# Side-chain changes in a minibinder for a halobacterial HTH protein

The target is an HTH iclR-type domain-containing protein from Halobacteria.

Target sequence: MDRERTESGQYVEEVTLDAVIDVFEAADLPVLTANEVAEALDCARPTAYNKLEALVEQNKLRKKKVGARAVVYIYPESI

Starting binder sequence: SRAAIISELKLAILIVLYAISDERASPKDKKKTADLQKEFISILKTVRDKRVAIRRLRRVLSDLQAILKKVVADNANQ

Co-folded model of the target and the binder:
């Protein structure tokens, strides 16, 4: 009965900006798509997308188009 | 500035490395790419003279771009 809530009133499963950065720091190459970040965090793609765009707005990630359709996010600081 | 040039070279190299990884590449081209990636990291860690680093990073980028061009052309010709 007592496992369903945290101090915030939510289960501990919210995606944070720090958790997204941790994904890039753990990756072999710090270049990932929104799908790849969502898979690493076990979250919905739109959730990952929104966090990635927030990090781009903060100038913590760079965003680039690769090939015809792919958009990648880049964390140059990890290397 | 030289620091800014190095930052942009780092970004360009990361993008090309990703683009190559997104293609189907021969074992030979994968090996060349892996060796260039190792050289890229080594330059960032060990080369202290910014002019030398820029020259070597530009060469790495040029070599990676040539691999990408070849791999894309190979995949278009199947």
């Amino acid at each position: 009965m007592d496992r369903e809530r945290t101090e915030s009133g939510q289960y501990v499963e919210e995606v944070t900006l720090d958790a997204v950065i941790d994904v890039f720091e753990a990756a072999d190459l710090p270049v990932l798509t929104a799908n790849e970040v969502a898979e690493a965090l076990d979250c919905a793609r739109p959730t990952a997308y929104n966090k990635l765009e927030a990090l781009v707005e903060q100038n913590k990630l760079r965003k680039k188009k690769v090939g015809a359709r792919a958009v990648v996010y880049i964390y140059p600081e990890s290397i | 500035s030289r620091a800014a040039i190095i930052s942009e070279l780092k970004l360009a190299i990361l993008i090309v490395l990703y683009a190559i990884s997104d293609e189907r590449a021969s074992p030979k081209d994968k090996k060349k790419t892996a060796d260039l990636q190792k050289e890229f990291i080594s330059i960032l860690k060990t080369v202290r003279d910014k002019r030398v680093a820029i020259r070597r990073l530009r060469r790495v980028l040029s070599d990676l771009q040539a691999i990408l061009k070849k791999v894309v052309a190979d995949n278009a010709n199947q």

All structures and binding effects are computed predictions, and experiments might show otherwise.

## 1. K10Y

The predicted call on K10Y is far worse than the starting design. In the binder's first helix, K10 lies against target P76 and I79 and hydrogen-bonds to their backbone. With tyrosine, no reliable binding arrangement emerges, suggesting that a rigid ring cannot replace the flexible lysine and its amine.

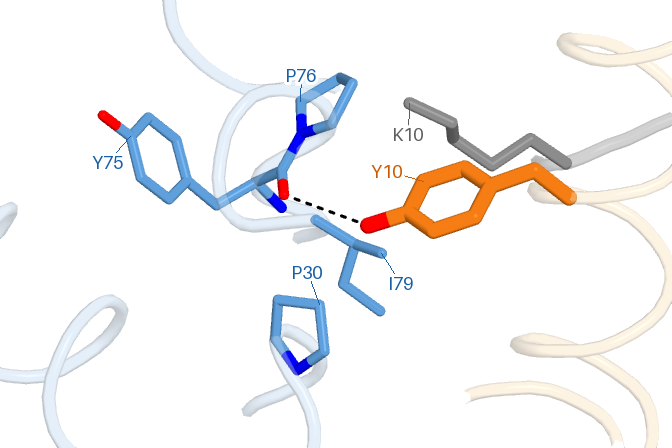
K10Y near target P30, Y75, P76 and I79, with the old side chain gray, the new one orange and target residues blue. Dashes in these pictures mark polar contacts in a single prediction; only those that persist from model to model count as bonds in the text.

## 2. Q37I

The Q37I variant is predicted to bind far less tightly than the starting design. Q37, in the binder's second helix, only grazes target L29, yet isoleucine leaves the binder's placement uncertain. So marginal a contact does not explain the loss.

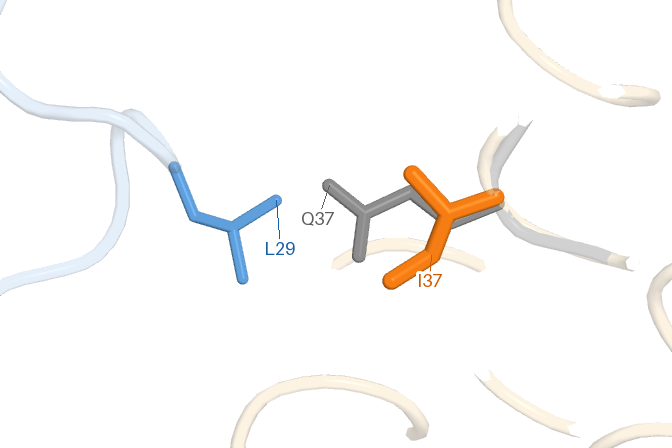
Q37I, overlaid on the earlier design's pose, beside target L29.

## 3. L11Q

As far as binding goes, L11Q is predicted to be detrimental. Binder L11, in the first helix, rests on target strand residues R62 and I74. The glutamine variant has no dependable pose, plausibly because a polar amide suits I74 and the hydrocarbon stem of R62 poorly.

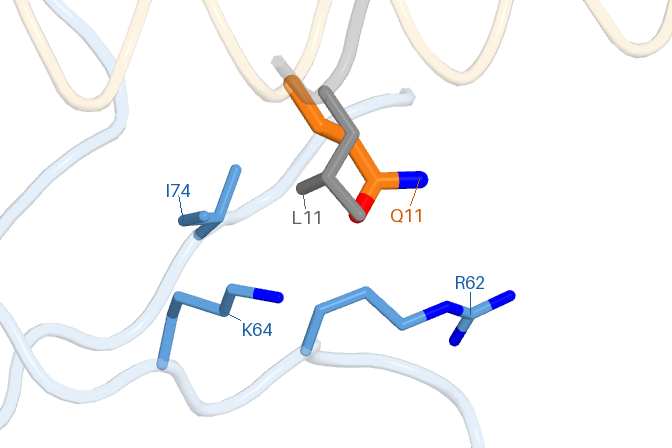
L11Q with target R62, K64 and I74.

## 4. D22K

For D22K, the computed call is far better. D22, in the binder's first helix, has no lasting target contact, whereas K22 forms a salt bridge with E36 on a target helix. Reversing the charge probably brings an attraction that outweighs the contacts lost between binder L14 and target L29, and between binder Y18 and target V66. This variant becomes the current lead.

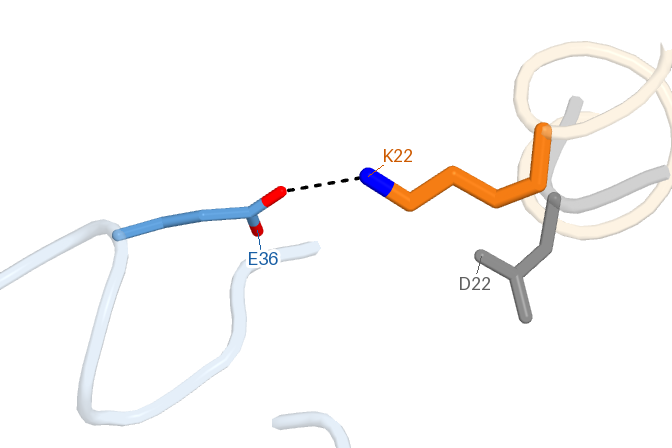
D22K with target E36.

## 5. L14V

The modelled complex with the L14V variant is far weaker than with the current lead. L14, in the binder's first helix, touches target loop residues P30 and I79; valine keeps I79 but trades P30 for V31. Binder Y18 gains contact with target E36, while binder K10 loses its hydrogen bond and packing with target P76. The shorter side chain may shift how the helix sits.

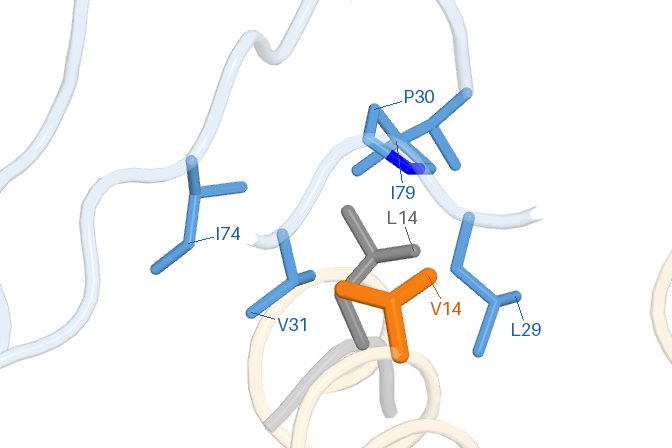
L14V among target L29, P30, V31, I74 and I79.

## 6. Y18T

For target binding, Y18T is expected to be strongly detrimental. Y18, in the binder's first helix, covers target V31 and V72, and with threonine the complex cannot be modelled with confidence. Threonine is probably too short to span these valines.

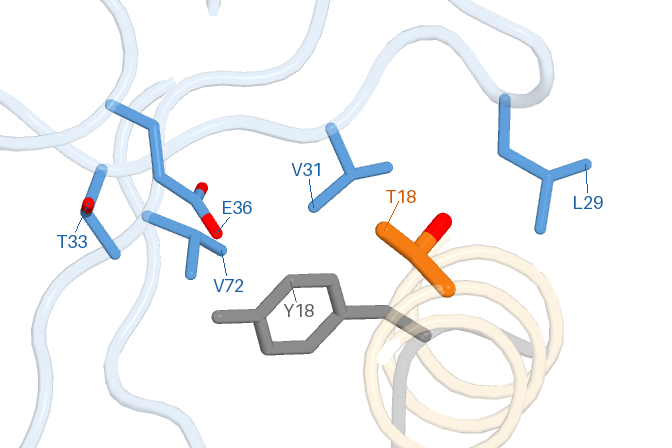
Y18T with target L29, V31, T33, E36 and V72.

## 7. L11W

L11W draws a predicted call of far worse. Where leucine fits against target R62 and I74, tryptophan yields no trustworthy arrangement. Its double ring may be too bulky for this strand surface.

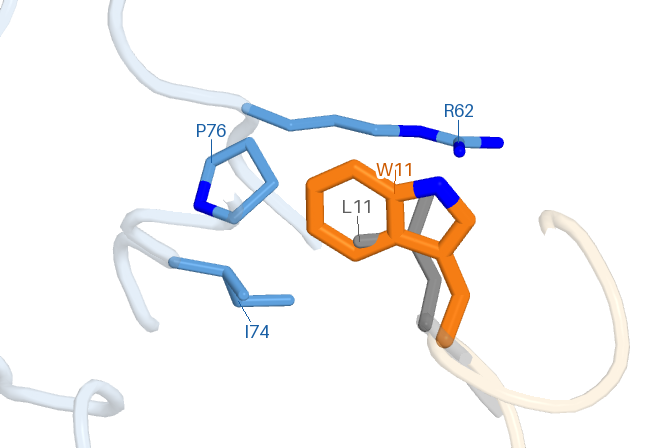
L11W beside target R62, I74 and P76.

## 8. L11F

The L11F variant is computed to bind less tightly than the current lead. Phenylalanine retains leucine's contacts with target R62 and I74 and adds K64, while binder Q37 settles against target L29. These gains do not explain the decline, although the changes at position 11 together suggest a preference for leucine's size and shape.

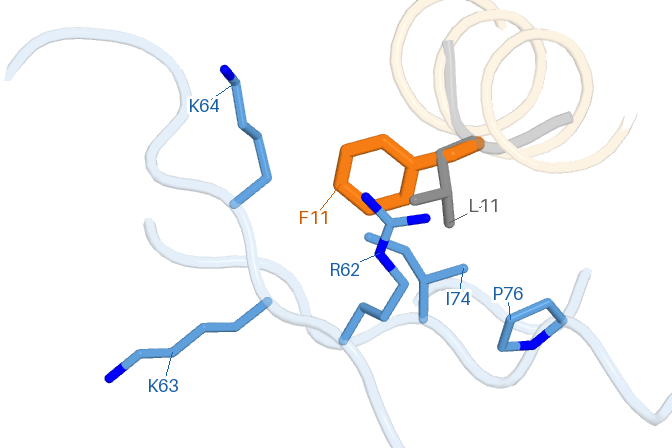
L11F with target R62, K63, K64, I74 and P76.

## 9. L14A

In terms of predicted binding, L14A is highly detrimental. Leucine reaches target P30 and I79, but the alanine variant has no well-defined placement. A lone methyl group presumably leaves this nonpolar patch unfilled.

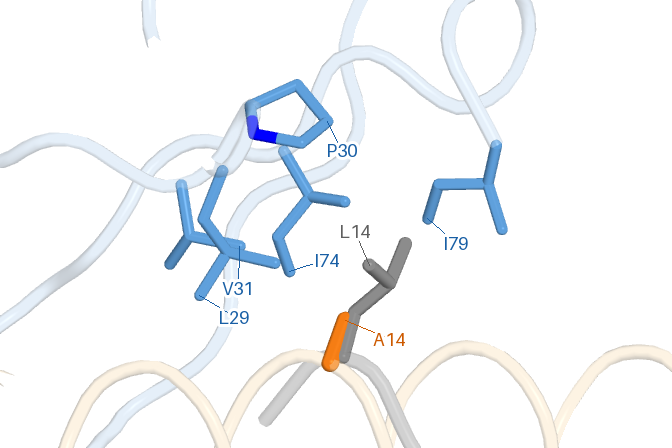
L14A among target L29, P30, V31, I74 and I79.

## 10. K10W

The computed verdict on K10W is far worse. Tryptophan lies against target I74, P76 and I79 but lacks lysine's hydrogen bonds to the target backbone. Binder L11, L14 and I15 also lose contact with target R62, I79 and I74, respectively. As with tyrosine, an aromatic ring appears to be a poor substitute for the amine.

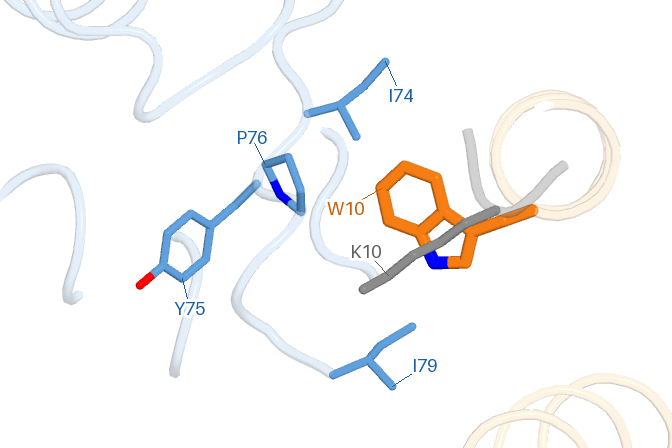
K10W near target I74, Y75, P76 and I79.

## 11. I15L

The I15L variant is predicted to bind about as tightly as the current lead. At this position in the binder's first helix, both isomers contact target K64 and I74, consistent with an even exchange. The change is not carried forward.

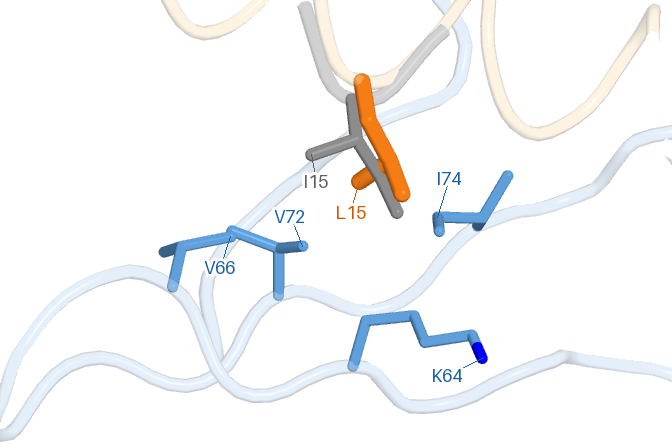
I15L with target K64, V66, V72 and I74.

## 12. Q37R

As far as modelled binding goes, Q37R is beneficial. Glutamine only brushes target loop residues D28 and L29. Arginine rests against both, forms a salt bridge with D28 and hydrogen-bonds to its backbone, while binder Y18 gains contact with target E36. Arginine's reach and positive charge likely suit this acidic spot, and D22K/Q37R becomes the current lead.

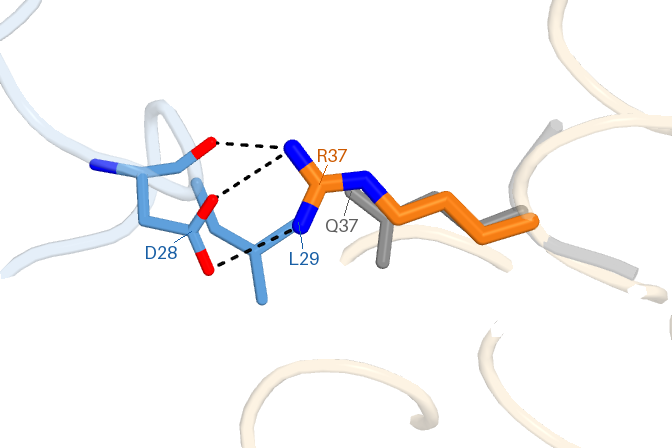
Q37R beside target D28 and L29.

## 13. L14Y

For L14Y, the predicted call is far worse. Tyrosine keeps target P30 and I79 and adds V31 and I74, and binder L44 and K45 now reach target I79. However, binder L11 parts from target P76, and binder Y18 from target E36. The larger, more polar side chain may displace its neighbors, so added contact need not mean a better fit.

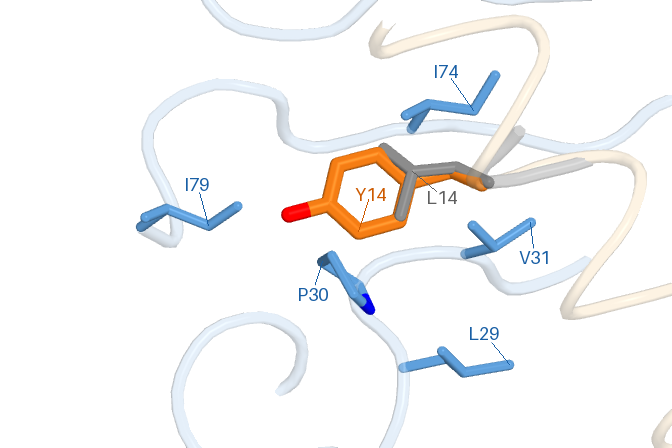
L14Y among target L29, P30, V31, I74 and I79.

## 14. I15V

The complex with the I15V variant is predicted to be tighter than with the current lead. Isoleucine touches target K64 and I74, whereas valine keeps only K64, and binder R37 loses contact with target L29. The contacts do not explain the gain, though a smaller side chain may let the helix sit more comfortably. I15V/D22K/Q37R becomes the current lead.

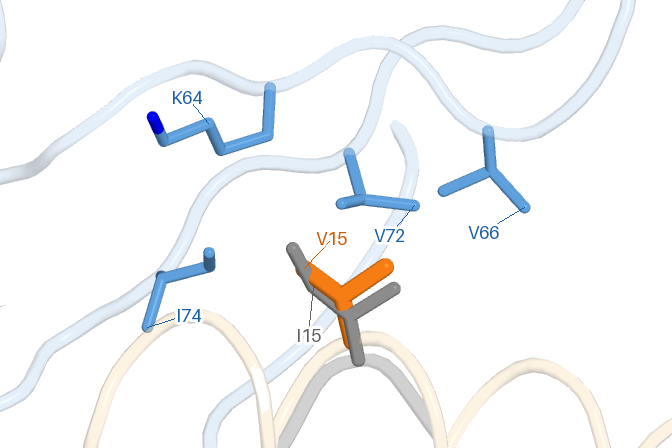
I15V with target K64, V66, V72 and I74.

## 15. E8Y

For binding the target, E8Y is computed to be detrimental. E8, in the binder's first helix, forms salt bridges with target R62 and K64, while tyrosine finds no consistent partner. Losing the negative charge beside these basic residues is the likely cost.

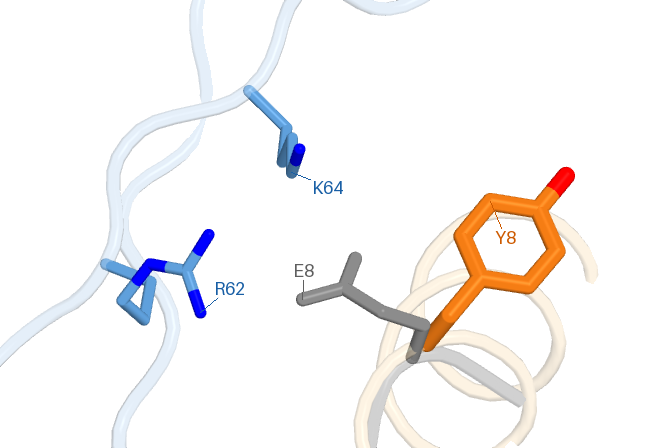
E8Y near target R62 and K64.

## 16. R37S

The predicted call on R37S is worse. Arginine's salt bridge, backbone hydrogen bond and packing with target D28 all disappear, and serine makes no stable target contact. This supports the inference that the position benefits from length and positive charge, and R37 is retained.

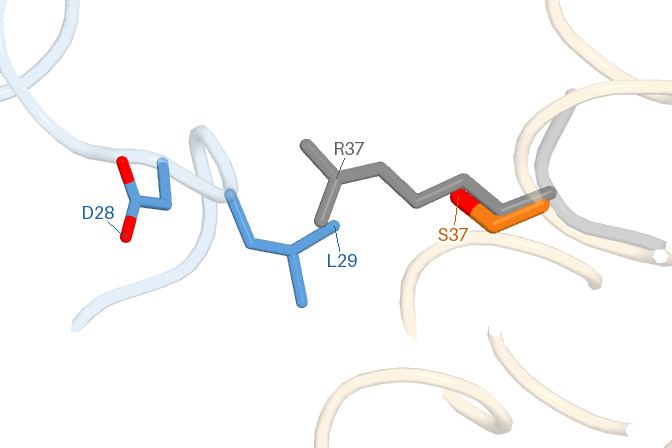
R37S beside target D28 and L29.

## The best design and what the target favors

The best design overall is I15V/D22K/Q37R, with a confidently modelled interface and far better predicted binding than the starting design.

Final binder sequence: SRAAIISELKLAILVVLYAISKERASPKDKKKTADLRKEFISILKTVRDKRVAIRRLRRVLSDLQAILKKVVADNANQ

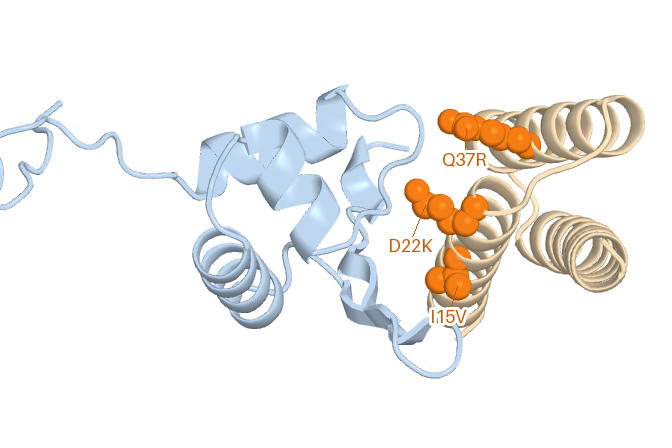
The final complex, with the target pale blue, the binder pale orange and side chains that differ from the start as orange spheres.

The predictions favor a closely fitted, largely nonpolar face on the binder's first helix. L11 lies against target R62, K64, I74 and P76; L14 against target L29, P30 and I79; and the small V15 against target K64. Binder Y18 covers target V31 and V72 and hydrogen-bonds to target E36. Binder L17 touches target L29, and binder F40 and I41 touch target I79, but no variant tests these positions.

Around this face, the predictions favor charged side chains with matching partners: binder E8 for target R62 and K64, binder K22 for target E36, binder R37 for target D28, and binder K10 for the target backbone at P76.

On the binder, they disfavor tyrosine at position 8, aromatic rings at 10, 11 and 14, a polar amide at 11, shorter side chains at 14 and 18, an acid at 22, and isoleucine or serine at 37.